Interviewer: How does a nanobody grip a helical surface where greasy side chains lie among charged ones, covering the former without stranding the latter away from water? That is the problem posed by the bacterial Gp6-like head-tail connector protein.

The target sequence is: MSVIKLAVAKGYLDVIHNADDAKLQALLDGAEDEAAQYMNKALDDLSTDDGLPGSVVLGVMLLLQAAYQATPDDAEKLRRAAEVKLAPYRCGWGA

The starting nanobody is: QVKLQESGGGLVQPGGSLRLSCASSVPISRFIWMGWYRQAPGKQRELVAGISRRGSTDYADSVKGRFTISRDDAKNTVFLQMNSLTTEDTAVYYCNAYELNDDFSRDYWGQGTQVTVSS

Modelled complex:
């Protein structure tokens, strides 16, 4: 269950098949949870008539990419990049 | 403003073919994903076919081998070739595009085009 559609995630990752849909949905759910924890905000609370902020979606996609495709070293770089995208939306640090 | 306009729907007999078009008012290279969804009366909207900016395609299992999605960036248009149609393919077909950049993420939807498969 995710705010971002699985089709969008597959388009970002350039996945051309359905074989990993259950795995990708689970990883997408986890990436959204990780982003929400980092920002201390639910993704639904950031939605407007224009959708989610682009940097929030990009942050989630970087976390997903780190989980799905990356080597361990690249995953750390992707996670740092995701934090950069999400940082403007952080509130209530430690809450 | 981004506008998506579907065309090519209509009434067709089982076993027939239709070609749907989705024309975009902006270059389709802006979208990381474009695709077709359909909704039959009383059912949820479901993905039929999608194509990424790089040309990677994805199809629902129910349409594999019968439907082909393609894109023509010069015409700002995505096509859905539908062959071997059955009554289960009767639905309103919606074009969808997704734009993602640092500023925003947005779904764009067409108004839909009716496809009816009946004898």
């Amino acid at each position: 269950m995710s705010v971002i559609k699985l089709a969008v995630a597959k388009g970002y990752l350039d996945v051309i098949h359905n074989a990993d849909d259950a795995k990708l949905q689970a990883l997408l759910d986890g990436a959204e949870d990780e982003a929400a924890q980092y920002m201390n905000k639910a993704l639904d609370d950031l939605s407007t008539d224009d959708g989610l902020p682009g940097s929030v979606v990009l942050g989630v996609m970087l976390l997903l990419q780190a989980a799905y495709q990356a080597t361990p070293d690249d995953a750390e770089k992707l996670r740092r990049a995701a934090e950069v995208k999400l940082a403007p939306y952080r509130c209530g640090w430690g809450a | 403003q981004v506008k998506l306009q579907e065309s090519g729907g209509g009434l067709v007999q089982p076993g027939g073919s239709l070609r749907l078009s989705c024309a975009s008012s902006v270059p389709i290279s802006r979208f990381i994903w474009m695709g077709w969804y359909r909704q039959a009366p009383g059912k949820q909207r479901e993905l039929v076919a999608g194509i990424s900016r790089r040309g990677s395609t994805d199809y629902a299992d129910s349409v594999k081998g019968r439907f082909t999605i393609s894109r023509d960036d010069a015409k700002n248009t995505v096509f859905l070739q539908m062959n071997s149609l059955t009554t289960e393919d009767t639905a309103v077909y919606y074009c969808n595009a997704y734009e993602l950049n640092d500023d925003f993420s947005r779904d764009y939807w067409g108004q839909g085009t009716q496809v009816t498969v009946s004898s």

Designer: The starting nanobody has no reliable placement on the target. Every structure and binding effect here is a computed prediction, not a measurement. Numbering runs sequentially along each chain, without an antibody scheme.

Interviewer: What does Y98L do in CDR3, the binder's third binding loop?

Designer: Tyr98 has no assignable partners yet. The replacement is predicted to be deleterious. The placement stays uncertain, so contacts cannot explain why.

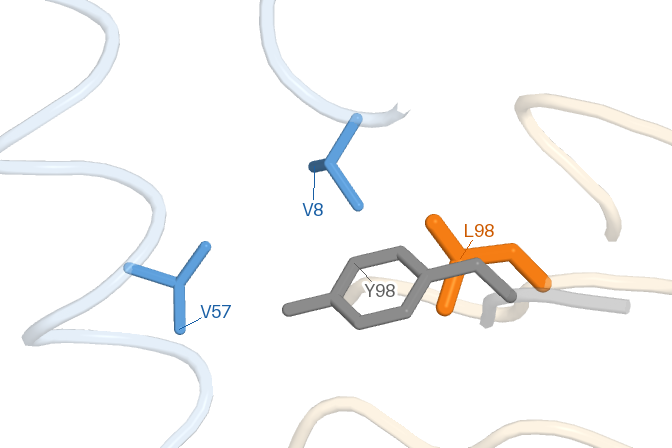
Y98L near target Val8 and Val57, with the old side chain gray, the new one orange and target residues blue. The close-ups each come from a single predicted structure, whose polar contacts are dashed; the discussion ignores those that don't recur across predictions.

Interviewer: And D102N, in the same loop?

Designer: Asp102's partners are likewise unknown. Computed binding goes down with the neutral amide, and there is no trustworthy geometry to interpret.

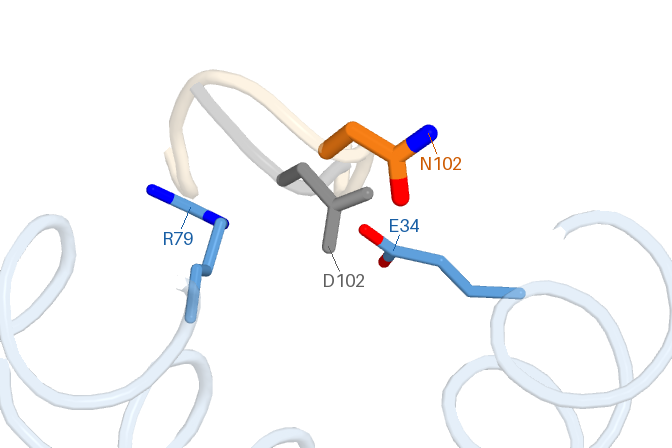
D102N with target Glu34 and Arg79, the old binder laid onto the new pose.

Interviewer: What about I32V, in CDR1?

Designer: This shortens Ile32, whose contacts are also undefined. The design is predicted to bind worse and still finds no settled position.

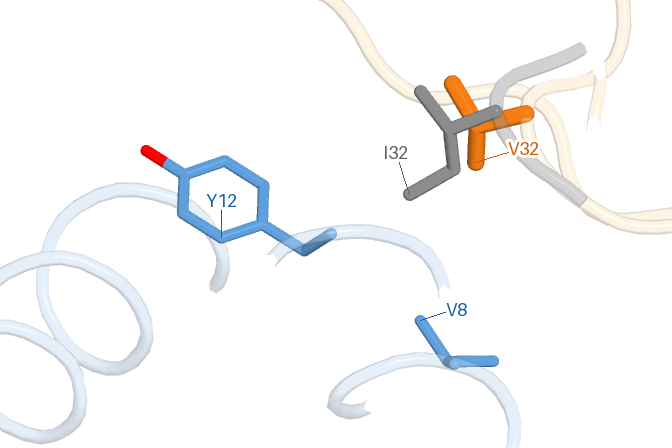
I32V with target Val8 and Tyr12.

Interviewer: And W33Y, next door?

Designer: Trp33 has no dependable contacts either. The modelled interaction gets stronger, making this the best design so far. The nanobody now has a defined placement, with Tyr33 against target Ala7. The smaller ring may fit this helix more easily.

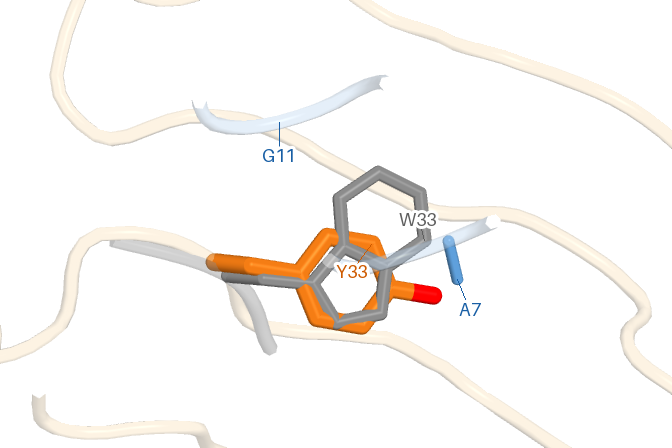
W33Y with target Ala7 and Gly11.

Interviewer: Building on that, what does D102F do?

Designer: Asp102 forms a salt bridge with target Lys85 and a backbone-to-backbone hydrogen bond with target Ser55. Computed binding goes down sharply, and the placement becomes unreliable. Either lost charge or added bulk could be responsible.

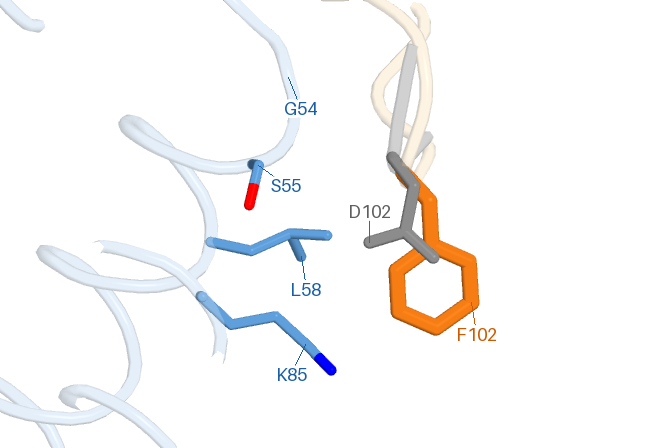
D102F with target Ser55, Leu58 and Lys85.

Interviewer: How does S52T/S105L fare?

Designer: Ser52, in CDR2, touches target Gly11 and hydrogen-bonds to Asp14. Ser105, in CDR3, touches target Val57 and hydrogen-bonds to the Leu52 backbone. The predicted effect is positive, and both replacements carry forward.

Thr52 keeps serine's contacts and adds packing against target Asp14 and Ile16. Leu105 gives up the hydrogen bond but spans target Val8 and Val57. Binder Ile32 and Tyr33 gain contacts too, while binder Asn96 and Asp107 release target Lys5, and binder Leu100 leaves target Gly54. Burying more nonpolar surface probably outweighs those losses, though neither replacement can be credited alone.

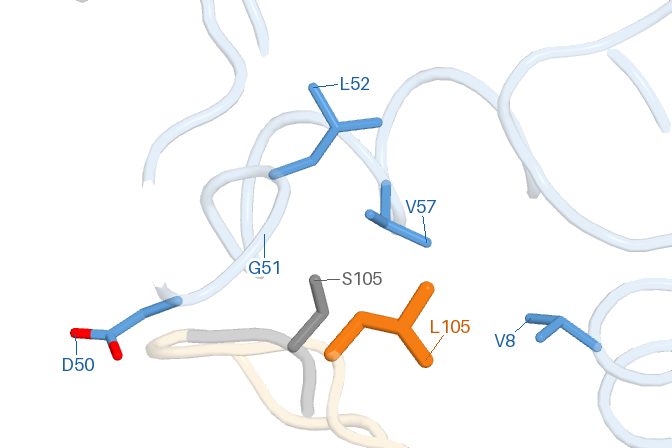
S105L with target Val8, Leu52 and Val57.

Interviewer: What happens with I32Y/F104I?

Designer: Ile32 rests on target Val8 and Gly11, while Phe104, in CDR3, only grazes target Leu52 and Gly54. The modelled interaction gets much weaker, with no credible placement. Tyrosine may crowd the helix, but the effects cannot be separated.

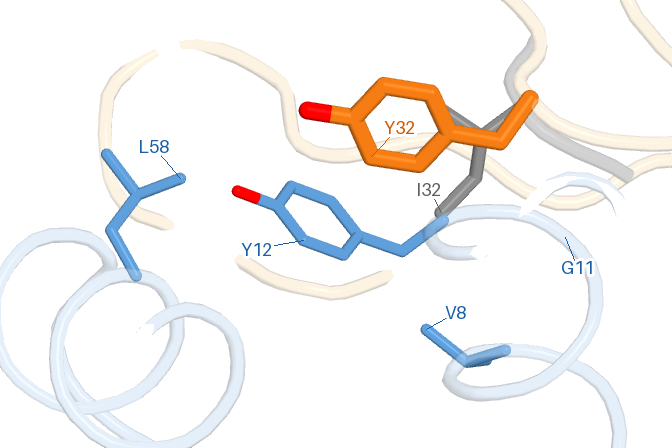
I32Y with target Val8, Gly11 and Tyr12.

Interviewer: And the isomer swap L105I?

Designer: Leu105 lies across target Val8 and Val57. The design is predicted to bind far worse. Ile105 retains both and adds target Leu52, while binder Tyr33 loses target Lys10 and binder Asp58 moves away from target Asp21. Branching nearer the backbone might shift the binder, but the contacts hardly explain so large a drop.

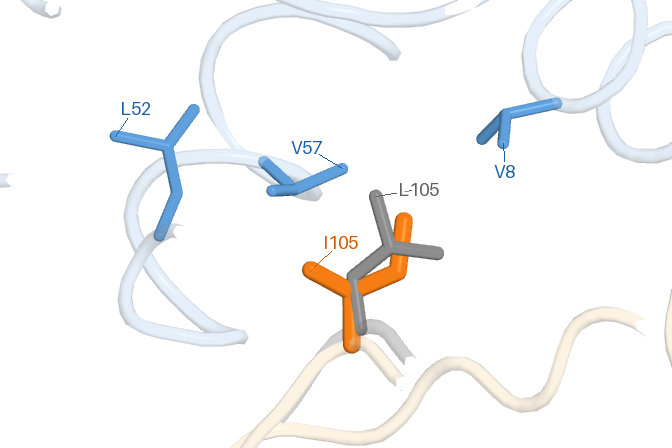
L105I with target Val8, Leu52 and Val57.

Interviewer: What about D58I, in CDR2?

Designer: Asp58 makes a salt bridge with target Lys10 and touches Ile16, but sits near the target's like-charged Asp21. The replacement is predicted to be strongly deleterious, leaving the placement uncertain. The salt bridge plausibly matters more than the repulsion.

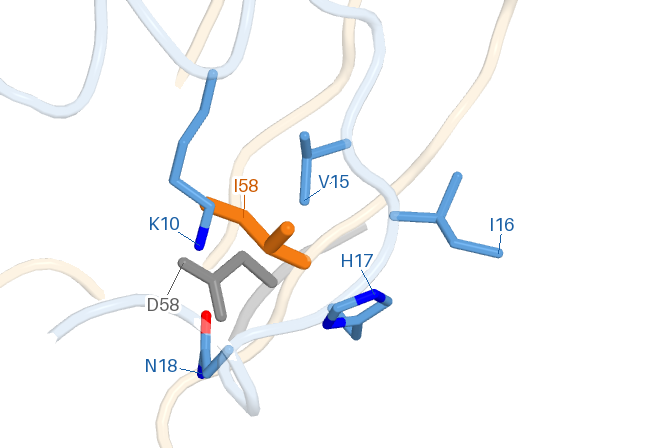
D58I with target Lys10, Ile16 and Asn18.

Interviewer: And L100M, in CDR3?

Designer: Leu100 nestles against target Val57 and Leu58. Computed binding goes down steeply, and no dependable arrangement emerges. Methionine is also nonpolar, but its longer, more flexible chain may fit this patch poorly.

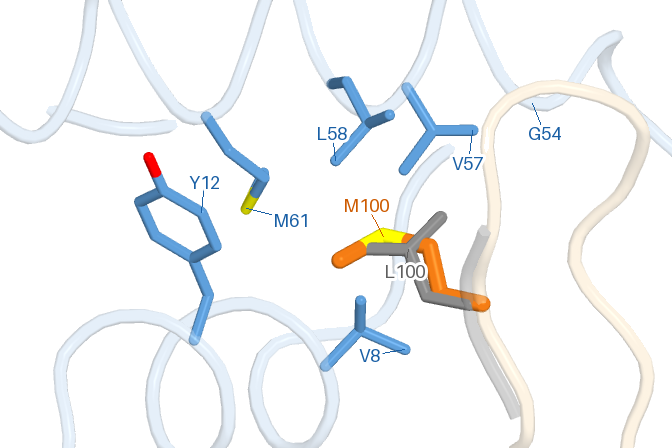
L100M with target Val57, Leu58 and Met61.

Interviewer: How does I32L compare with the best design so far?

Designer: Ile32 covers target Val8 and Gly11. The predicted effect is negative. Leu32 keeps both and reaches target Tyr12, but binder Asp102 loses target Leu58. The different branching may disturb the neighbouring loop.

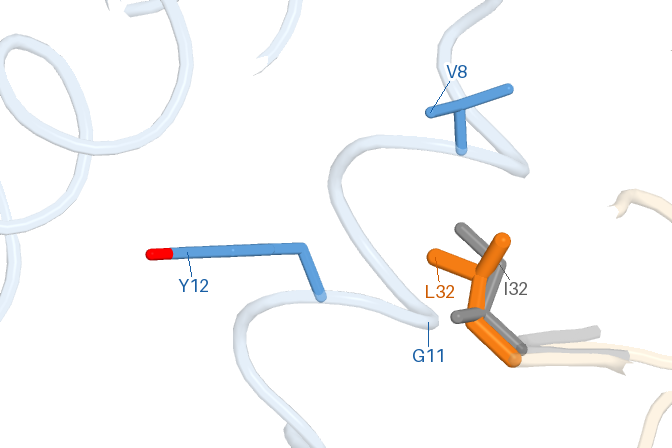
I32L with target Val8, Gly11 and Tyr12.

Interviewer: What does T52H/Y98D do?

Designer: Thr52 touches target Gly11, Asp14 and Ile16, hydrogen-bonding to Asp14. Tyr98 lies on target Lys5, Ala7 and Val8. The modelled interaction gets weaker.

His52 touches only target Ala7. Asp98 loses that alanine but forms a salt bridge with target Lys5, which also gains hydrogen bonds from binder Tyr37 and Asn96. Binder Tyr33 loses target Lys10 and Gly11. The new polar links apparently cannot repay the lost contacts.

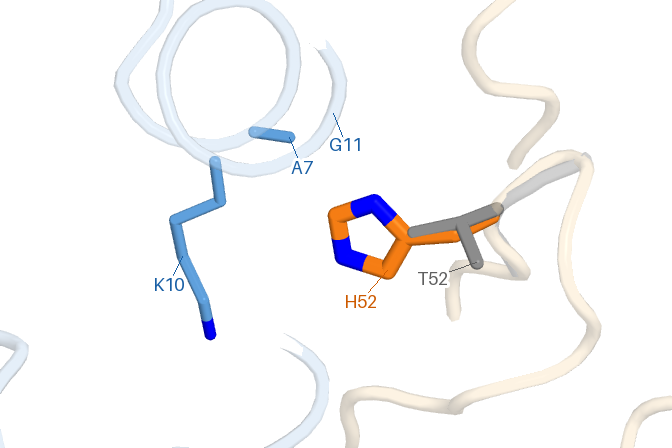
T52H with target Ala7, Lys10 and Gly11, the old binder laid onto the new pose.

Interviewer: And T52H/L105W?

Designer: This replaces the threonine bonded to target Asp14 and the leucine covering target Val8 and Val57. The design is predicted to bind much worse and cannot be placed reliably. Either larger ring could be hard to accommodate.

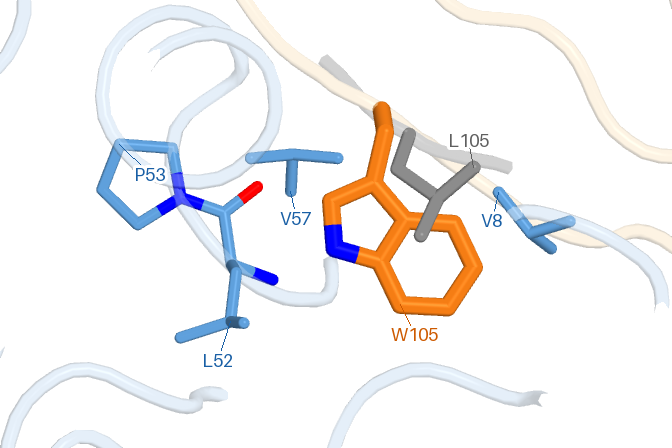
L105W with target Val8, Leu52 and Val57.

Interviewer: What about D102I?

Designer: Asp102 now touches target Leu58, alongside its links to Ser55 and Lys85. The replacement is predicted to be neutral and is not kept. Ile102 preserves the backbone bond and the Leu58 contact without the salt bridge. Charge therefore seems dispensable here, which points to bulk as phenylalanine's problem.

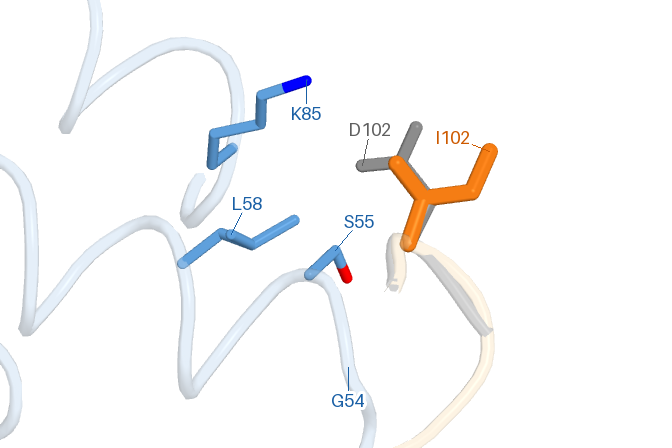
D102I with target Ser55, Leu58 and Lys85.

Interviewer: How does S56K/D102E fare?

Designer: Ser56, in CDR2, touches only target Ile16, while Asp102 engages target Ser55, Leu58 and Lys85. Computed binding goes up, giving a new best design so far.

Lys56 keeps the Ile16 contact and lies along target Asp14, forming a salt bridge and a hydrogen bond to its backbone. Glu102 retains aspartate's contacts. Pairing lysine with the target's acid is a plausible source of the gain, but no design isolates it.

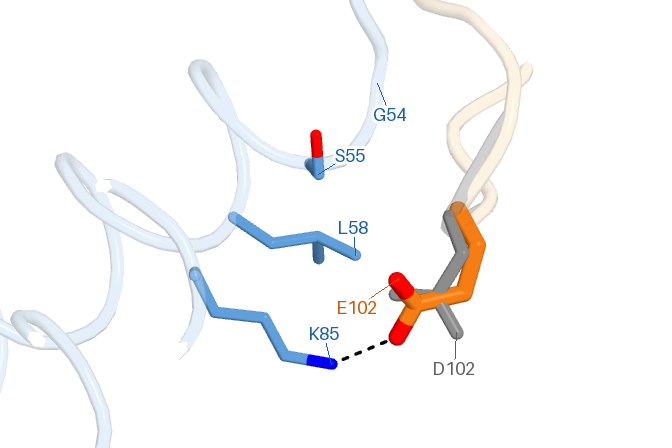
D102E with target Ser55, Leu58 and Lys85.

Interviewer: From there, what does N101Q/E102Y do?

Designer: Asn101, in CDR3, merely brushes target Gly54, Ser55 and Leu58, and Glu102 holds the contacts just described. The predicted effect is strongly negative, and the placement becomes doubtful. This fits an aromatic ring being unwelcome at 102, although Gln101 may contribute.

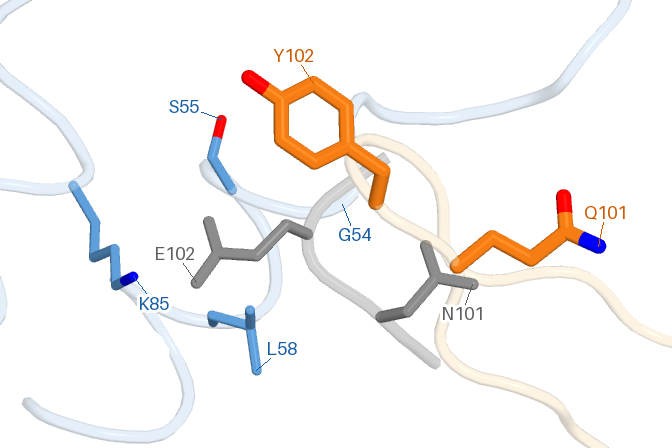
N101Q/E102Y with target Ser55, Leu58 and Lys85, the variant laid onto the earlier design's pose.

Interviewer: And Y98F?

Designer: This removes the hydroxyl from Tyr98, which rests on target Lys5, Ala7 and Val8. The modelled interaction gets far weaker. Phe98 keeps those partners, but binder Lys56 loses its salt bridge with target Asp14. The hydroxyl seems important, although the local contacts do not show why.

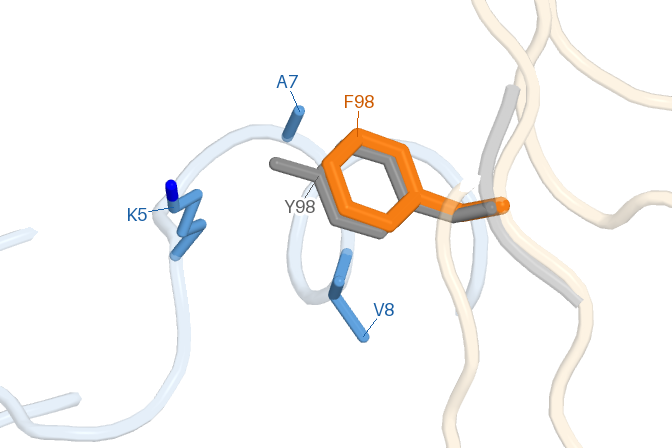
Y98F with target Lys5, Ala7 and Val8.

Interviewer: What happens with T57S/N101K?

Designer: Thr57, in CDR2, skims target Ile16, and Asn101 lightly meets target Gly54, Ser55 and Leu58. Computed binding goes down a long way. Ser57 grazes target Ile16 and His17, and Lys101 grazes target Gly54 and Leu58. Such faint contacts leave the result unexplained.

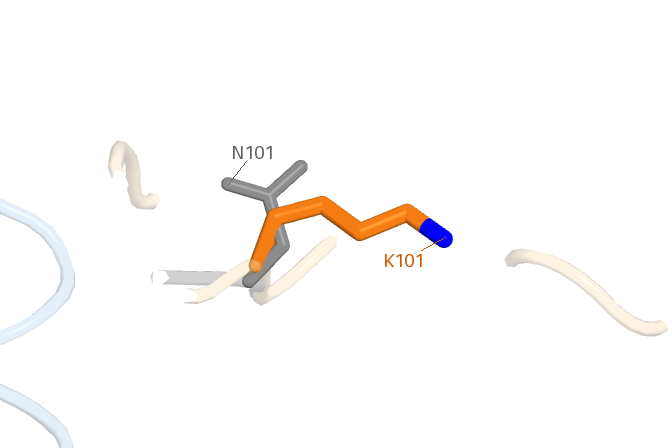
N101K, with no target residue close enough to be drawn.

Interviewer: And I32V/K56R?

Designer: Ile32 sits on target Val8 and Gly11, while Lys56 bonds to target Asp14 and touches Ile16. The pair is predicted to be deleterious. Val32 no longer reaches Val8. Arg56 keeps its packing but loses the salt bridge and hydrogen bond, while binder Thr52 picks up target Gly11. Either replacement could be responsible, and I32V alone also lowers computed binding in the starting design.

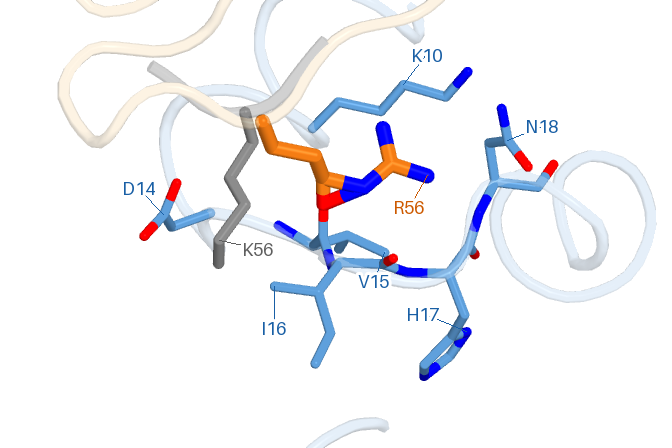
K56R with target Lys10, Asp14 and Ile16.

Interviewer: Which design is best overall?

Designer: The one carrying W33Y/S52T/S56K/D102E/S105L. It is predicted to bind far better than the start, with a confidently modelled interface.

Its sequence is: QVKLQESGGGLVQPGGSLRLSCASSVPISRFIYMGWYRQAPGKQRELVAGITRRGKTDYADSVKGRFTISRDDAKNTVFLQMNSLTTEDTAVYYCNAYELNEDFLRDYWGQGTQVTVSS

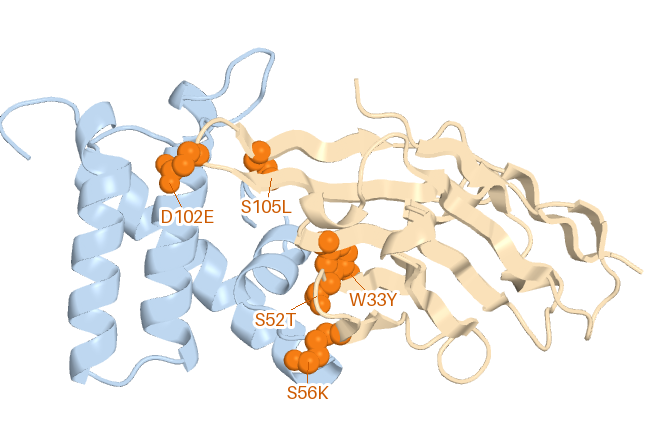
The whole final complex, with the target pale blue, the binder pale orange and side chains that differ from the start as orange spheres.

Interviewer: What does this target want from a binder?

Designer: The predictions favor closely fitted nonpolar side chains: Ile32 on target Val8 and Gly11, Leu100 on target Val57 and Leu58, and Leu105 bridging the two valines. Beside them, they favor Tyr33 over target Ala7, Lys10 and Gly11, and Tyr98, hydroxyl included, over target Lys5, Ala7 and Val8.

In CDR2, they favor polar and charged partners: Thr52, Arg54 and Lys56 around target Asp14, and Asp58 opposite target Lys10. In CDR3, Glu102 and Asp103 make backbone hydrogen bonds with target Ser55 and Gly54 respectively, and position 102 accepts an acid or isoleucine.

They disfavor aromatic rings at 102, losing the acid at 58 and, less certainly because those replacements come in pairs, rings at 32, 52 and 105. They also warn against treating similar nonpolar side chains as interchangeable at 32, 100 and 105, where length and branching both appear to matter.